Researcher: An arginine on a strand of Sporolactobacillus thioredoxin is the landmark of our target site, and the binder is a nanobody.

The target sequence is: MKAIESVEEFQKVISGPKTVIIKFETTWCPDCKRLNMYVDDIVKDFKFEWFSADRDKFPDLGKDYQVLGIPSLLAFKNGKKTAHLRADDQSPEEIRDYLKTIDA

The starting nanobody is: QVQLQESGGGLVMTGGSLRLSCAVSGRTSKVKVVAWFRQAPGKEREFVSGMSLKYGETYSADSVKDRFTISRDKTKNTVYLQMNSLKPEDTAVYYCAAESLNIVDELPRPDLYKYWGQGTQVTVSS

Computed backbone of the complex, before any changes:
């Protein structure tokens, strides 16, 4: 999963006509590490583009999109947030259910 | 597989208080958020207050945030709405809603809640 390296890159990837999933996380977060144990299997099953964003590196992105907990899975299409899940207490099956509700 | 039952509604005078209860039953361990909504005659459902059950984070609509408090009794699987300083414009049917997805950052969106109670009437007289 490619990591966002700048705010400009973030704005570019969320602006496209296809849905992008942004995984907000930090390197120290135990719940983020637990998600990362299985997220790649989930990514393979969906046709979204996926990026990670470090909330400590980009605190203004976290504030702008109300990312108050981590990990969080936000969906974007045409520059607008279309879905928002706080994923710290979700099973793999629940995360798949969330993703099924999101338009590509 | 999750059932919600509201209670505690009734008739109260302006300035009075009520406490609503939402009893959560069924597969309660799957519930991540609970929220209160209300609907006055001829109006759309509106968000009142909601919370994350795991961390206890809460959010209330601006119109009620200084008067209403959402809380939880973990031992009884019950969520409460303490309503103080009631006004006639608070008159509505109050619904509790629950969801298994952790939508705590989108609590005001009624379309995201899978489980709903049947509602309890609150009437505030002048």
């Amino acid at each position: 999963m490619k990591a966002i390296e700048s705010v400009e890159e973030f704005q570019k990837v969320i602006s496209g006509p296809k849905t992008v999933i942004i995984k907000f996380e930090t390197t120290w977060c135990p719940d983020c590490k637990r998600l990362n144990m299985y997220v790649d299997d989930i990514v393979k099953d969906f046709k979204f583009e996926w990026f990670s964003a470090d909330r400590d590196k980009f605190p203004d992105l976290g504030k702008d999109y109300q990312v108050l907990g981590i990990p969080s899975l936000l969906a974007f299409k045409n520059g607008k947030k279309t879905a928002h899940l706080r994923a710290d207490d979700q099973s793999p099956e629940e995360i798949r259910d969330y993703l099924k509700t999101i338009d590509a | 597989q999750v059932q919600l039952q509201e209670s505690g509604g009734g008739l109260v005078m302006t300035g009075g208080s009520l406490r609503l209860s939402c009893a959560v039953s069924g597969r309660t361990s799957k519930v991540k958020v609970v929220a209160w909504f209300r609907q006055a005659p001829g109006k759309e459902r509106e968000f009142v207050s909601g919370m994350s059950l795991k961390y206890g984070e809460t959010y209330s609509a601006d119109s009620v945030k200084d008067r209403f408090t959402i809380s939880r009794d973990k031992t009884k699987n019950t969520v409460y709405l303490q309503m103080n300083s009631l006004k006639p414009e608070d008159t509505a049917v109050y619904y509790c809603a629950a969801e298994s997805l952790n939508i705590v950052d989108e609590l005001p969106r009624p379309d995201l809640y899978k489980y709903w109670g049947q509602g309890t009437q609150v009437t505030v007289s002048s």

Modeller: All structures and outcomes here are computed, not measured. Numbering runs sequentially along each chain, without an antibody scheme. Each mutant is compared with the parent sequence, the best design so far, which at the outset has no reliable pose.

Researcher: Judge the binder's Asn102Tyr mutant, in CDR3: does binding drop?

Modeller: Yes, it is predicted to drop. A small amide becomes a bulky aromatic ring, but neither version docks convincingly, so contacts cannot explain the decline.

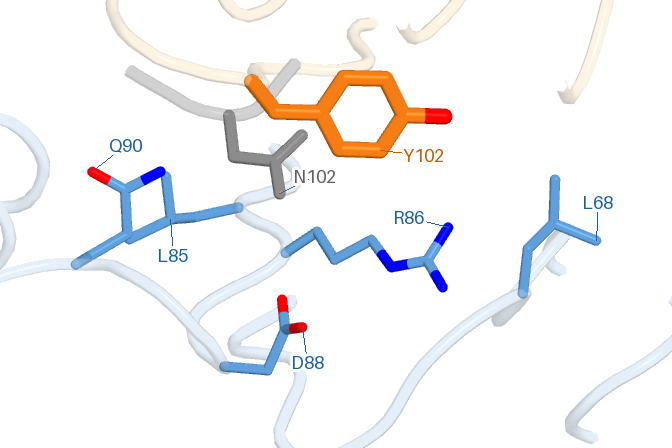
Asn102Tyr is shown near target Leu68, Leu85, Arg86, Asp88 and Gln90, with the old side chain gray, the new one orange and target residues blue. Only one of the repeated predictions is pictured each time, with dashes for its possible hydrogen bonds; the discussion ignores those that don't recur across predictions.

Researcher: What would you anticipate from Tyr55Lys/Asn102Leu?

Modeller: A decline in predicted binding. CDR2 gains a positive charge and CDR3 a hydrophobic side chain, but the pose stays uncertain, and neither substitution can be blamed alone.

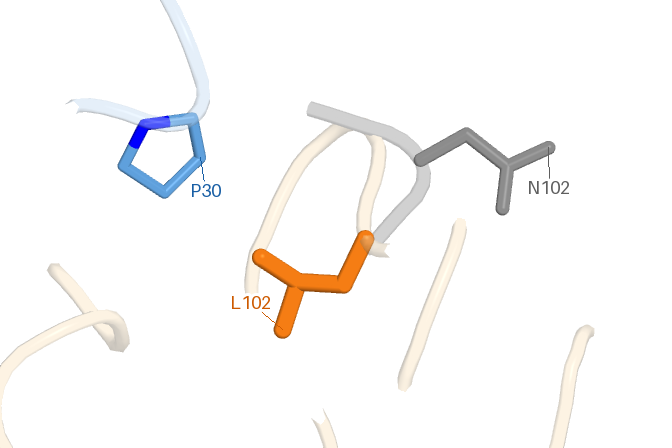
Asn102Leu is shown near target Pro30, with the old binder laid onto the new pose.

Researcher: Is it true that Val33Ile/Glu99Thr would leave binding unaffected?

Modeller: No, predicted binding rises sharply, and this becomes the parent sequence. The nanobody now has a credible pose, yet neither Ile33 in CDR1 nor Thr99 in CDR3 keeps in contact with the target. The effect may be indirect, perhaps through the way CDR3 settles without the glutamate's charge, but this mutant cannot separate the two substitutions.

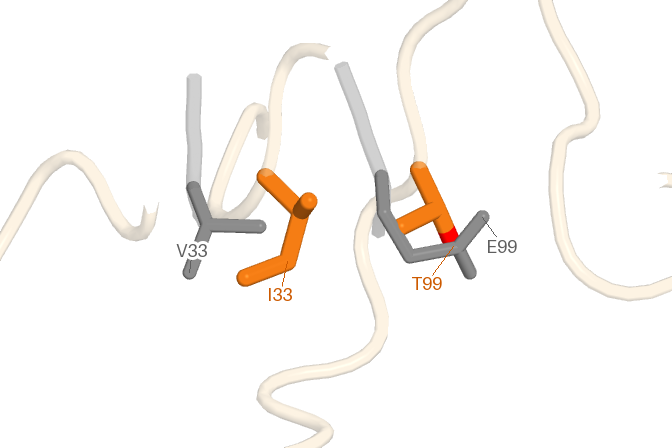
Val33Ile/Glu99Thr is shown with no target residue near enough to draw.

Researcher: Judge Asp105Tyr, in CDR3: does binding drop?

Modeller: No, it holds steady in the prediction. Asp105 forms a salt bridge with target Lys81. Tyrosine instead hydrogen-bonds to the backbone of target Lys81, Thr82 and Ala83, and lies against these and His84. The new contacts may simply offset the lost charge pair, and Asp105 stays.

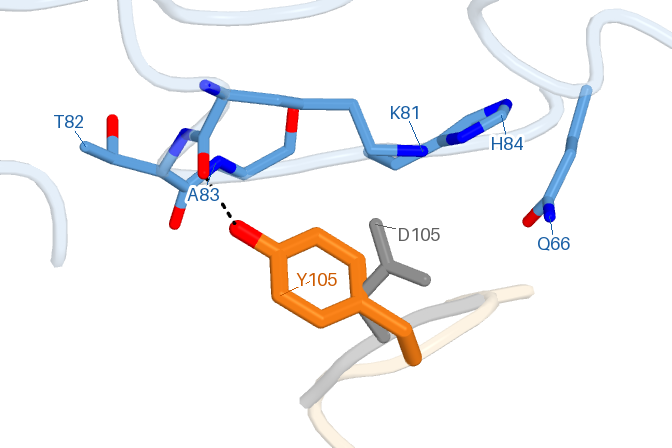
Asp105Tyr is shown with target Gln66, Lys81, Thr82, Ala83 and His84.

Researcher: If you tried Leu112Thr, further along CDR3, what would you expect?

Modeller: Weaker predicted binding. Both side chains rest against target Thr101, but binder Glu106 loses its hydrogen bond and packing with target Tyr98, and binder Lys32 its packing with target Asp89. The shorter, polar threonine may unsettle the interface beyond its own position.

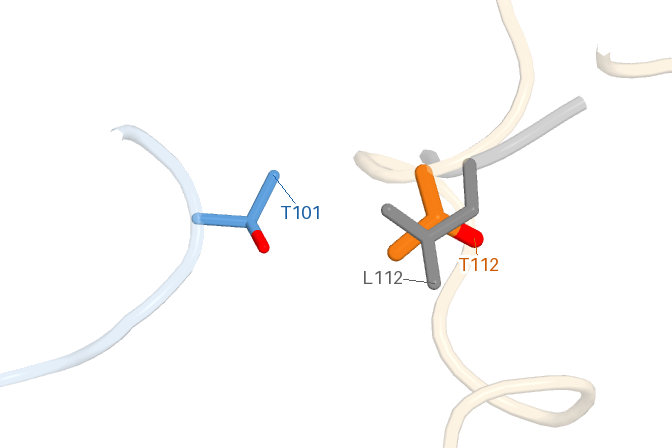
Leu112Thr is shown beside target Thr101.

Researcher: Would Leu101Ile/Leu112Arg leave binding unaffected?

Modeller: No, modelled binding falls steeply. Ile101 in CDR3 still meets target Glu94 and Tyr98, and Arg112 still meets target Thr101. Binder Glu106 slips off target Ala83, while binder Tyr55 gains a hydrogen bond to target Asp88. These modest shifts hardly explain so large a loss, and either substitution could be responsible.

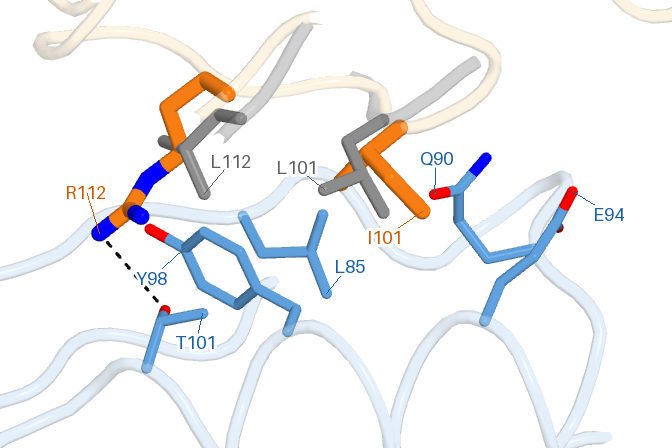
Leu101Ile/Leu112Arg is shown with target Leu85, Gln90, Glu94, Tyr98 and Thr101.

Researcher: Judge Val104Glu/Asp105Glu, both in CDR3: does binding drop?

Modeller: Yes, the predicted drop is large. Glu104 keeps valine's backbone hydrogen bond with target His84 and its packing against His84 and Arg86, even adding a salt bridge to Arg86. Glu105 preserves the bridge to target Lys81, but binder Glu106 no longer leans on target Tyr98. Three consecutive glutamates may repel one another or be costly to withdraw from water. An extra salt bridge is no guarantee of improvement.

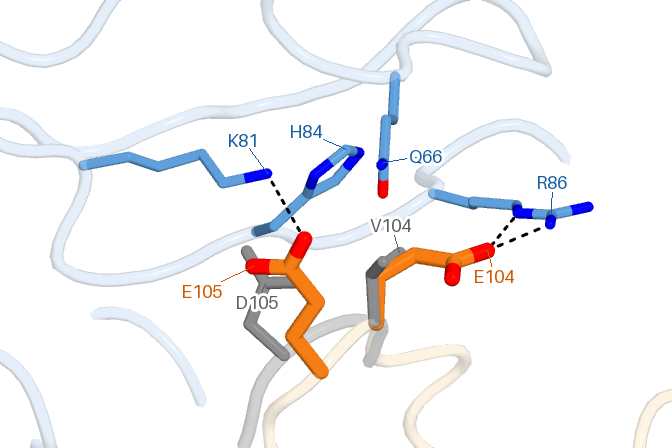
Val104Glu/Asp105Glu is shown with target Gln66, Lys81, His84 and Arg86.

Researcher: What outcome would you anticipate for Ser100Thr/Asn102Arg?

Modeller: Essentially no change in predicted binding, so neither is kept. Thr100 in CDR3 retains serine's hydroxyl and the hydrogen bonds to target Glu94 and Gln90. Arg102 keeps asparagine's backbone bonds to target Arg86 and Gln90, adding packing against Gln90 and a salt bridge to Asp88. It also brings positive charge close to Arg86, which may cancel the benefit.

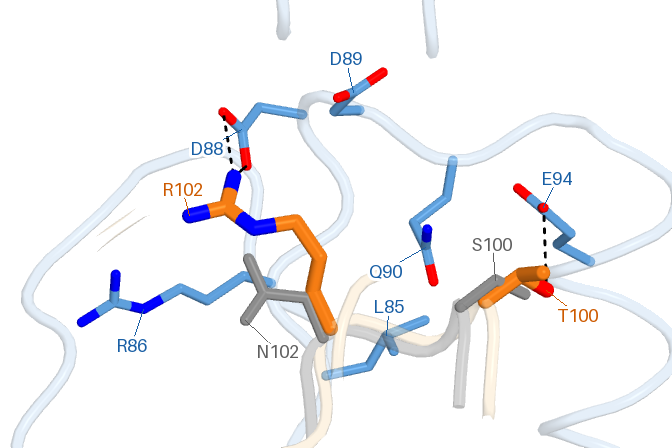
Ser100Thr/Asn102Arg is shown with target Leu85, Arg86, Asp88, Asp89, Gln90 and Glu94.

Researcher: Is it true that Lys32Asp, in CDR1, would leave binding unaffected?

Modeller: No, computed binding falls sharply. Lys32 lies against target Asp89 and forms a salt bridge with it, whereas the mutant cannot be placed reliably at all. Reversing the charge probably turns attraction to this acidic loop into repulsion.

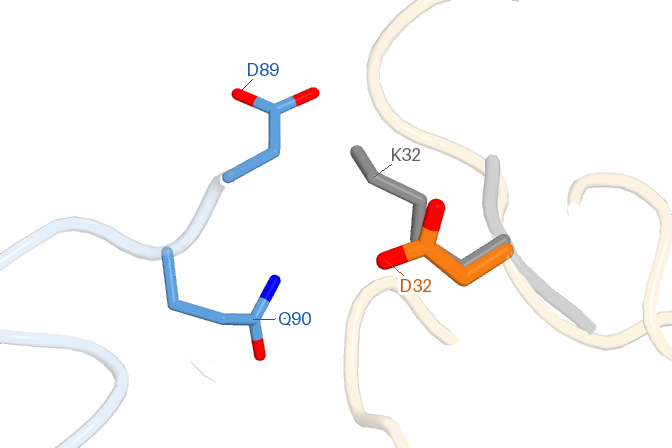
Lys32Asp is shown near target Asp89 and Gln90, with the mutant laid onto the parent's pose.

Researcher: Judge Asp111Thr, in CDR3: does binding drop?

Modeller: No, it is predicted to hold steady. Asp111 only grazes target Thr101, and threonine makes no lasting contact, so little seems to be lost or gained. The parent sequence stands.

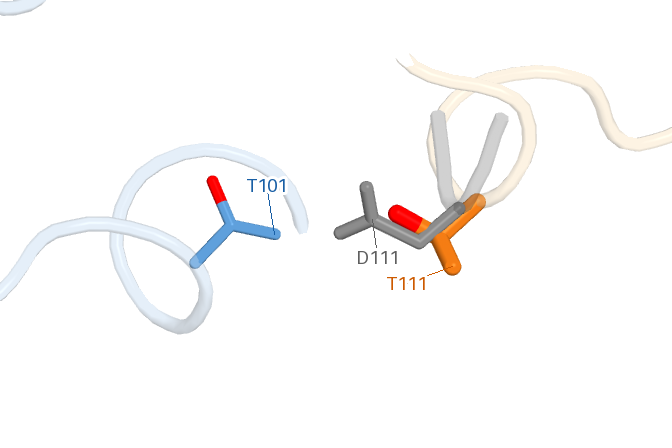
Asp111Thr is shown with target Thr101.

Researcher: If you tried Asn102Thr, what would you anticipate?

Modeller: About the same predicted binding, so Asn102 stays. Threonine keeps the backbone hydrogen bonds to target Arg86 and Gln90 and the packing against Arg86, while binder Leu101 picks up contact with target Leu85. In this pose, position 102 seems to work mainly through its backbone, although tyrosine fares worse in the starting design.

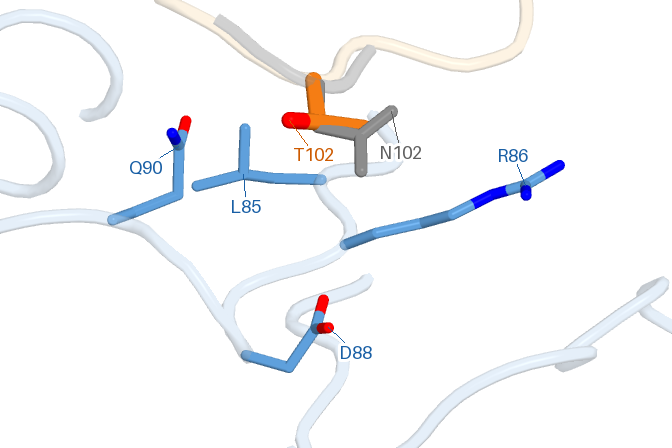
Asn102Thr is shown with target Leu85, Arg86, Asp88 and Gln90.

Researcher: Would Ser29Asp/Ile33Val leave binding unaffected?

Modeller: Yes, essentially unaffected in the prediction, and the parent sequence is retained. Neither CDR1 position engages the target steadily, before or after. Since Val33 returns at no evident cost, Glu99Thr probably accounts for the earlier gain, though Ser29Asp keeps this from being a clean test.

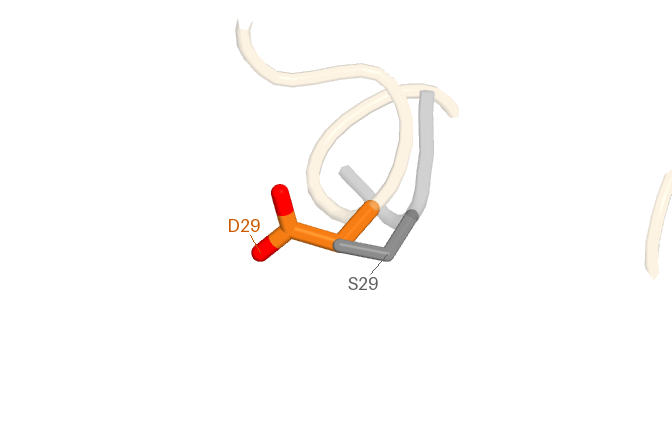
Ser29Asp is shown with no target residue near enough to draw.

Researcher: Judge Glu106Ala, in CDR3: does binding drop?

Modeller: Yes, predicted binding drops. Glu106 hydrogen-bonds to target Tyr98 and the backbone of His84, and nestles against Ala83 and Tyr98. Alanine keeps none of this, and binder Ile103 also loses contact with Tyr98. Glutamate's reach and carboxylate appear to tie the loop to both strand and helix.

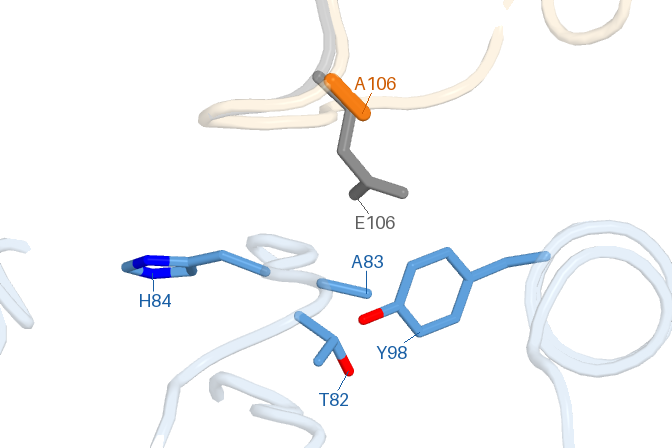
Glu106Ala is shown with target Thr82, Ala83, His84 and Tyr98.

Researcher: What would you expect from Asp111Ile?

Modeller: An improvement in predicted binding, making this the parent sequence. Where aspartate merely brushes target Thr101, isoleucine settles against it. Threonine also removes the charge but brings no gain, so the larger nonpolar surface is the likelier cause.

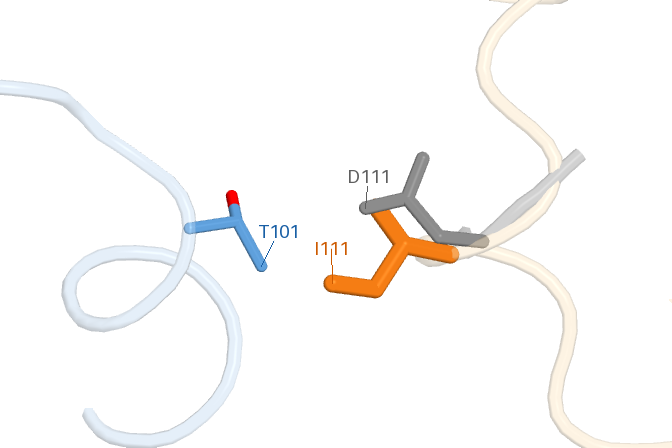
Asp111Ile is shown beside target Thr101.

Researcher: Is it true that Tyr55Thr would leave binding unaffected?

Modeller: Yes, modelled binding is essentially unchanged. The tyrosine lies against target Arg86, which threonine scarcely reaches, so that contact seems to contribute little. Tyr55 stays.

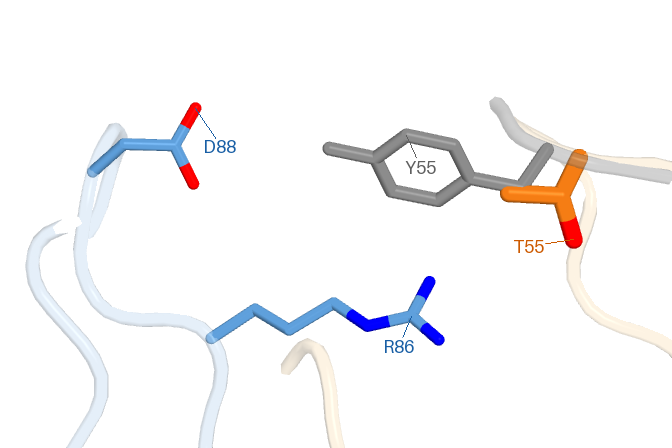
Tyr55Thr is shown with target Arg86 and Asp88.

Researcher: Judge Leu112Glu: does binding drop?

Modeller: No, it is expected to hold steady, and Leu112 stays. Leucine now touches target Tyr98 and Thr101, while glutamate touches only Thr101. Binder Lys32 and Asp105 lose their salt bridges, and Glu106 leaves target Ala83. In possible compensation, binder Lys54 pairs with target Asp89 and binder Arg109 rests on Thr101. The neighbouring Ile111 might make this position more forgiving than before, but no mutant tests that directly.

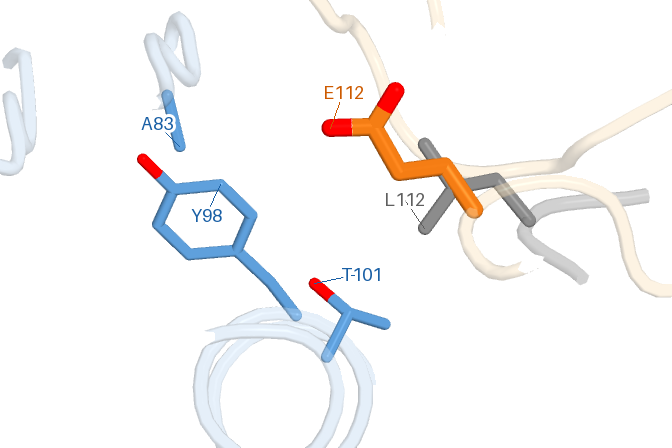
Leu112Glu is shown with target Ala83, Tyr98 and Thr101.

Researcher: Which design comes out best overall?

Modeller: The one carrying Val33Ile/Glu99Thr/Asp111Ile, which has a confidently modelled interface and is predicted to bind far better than the start.

Its sequence is: QVQLQESGGGLVMTGGSLRLSCAVSGRTSKVKIVAWFRQAPGKEREFVSGMSLKYGETYSADSVKDRFTISRDKTKNTVYLQMNSLKPEDTAVYYCAATSLNIVDELPRPILYKYWGQGTQVTVSS

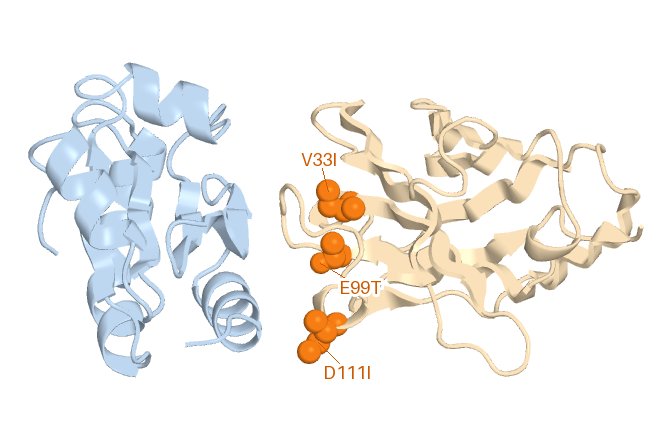
The final complex is shown with the target pale blue, the binder pale orange and side chains that differ from the start as orange spheres.

Researcher: So what does this target want from a binder?

Modeller: The predictions favor a CDR3 that runs along the target's strand, with binder Asn102 and Val104 pairing backbone to backbone with target Arg86 and His84. Nonpolar binder residues cover the nearby helix: Leu101, Ile103 and Leu112 at target Tyr98, and Ile111 at target Thr101. A long hydrogen-bond acceptor, binder Glu106, links strand and helix, while a small hydroxyl at binder position 100 suits target Glu94. Away from the contacts, threonine seems preferable to glutamate at binder position 99.

Around that core, they favor complementary charges, most clearly binder Lys32 facing target Asp89. Binder Lys54 and Glu57 pair with target Asp88 and Arg86, though neither is tested by substitution. Binder positions 55, 102 and 105 allow some variety.

They argue against an acid at binder position 32, alanine at 106 and threonine at 112, and against the pairs Leu101Ile/Leu112Arg and Val104Glu/Asp105Glu, even though both pairs preserve their local contacts.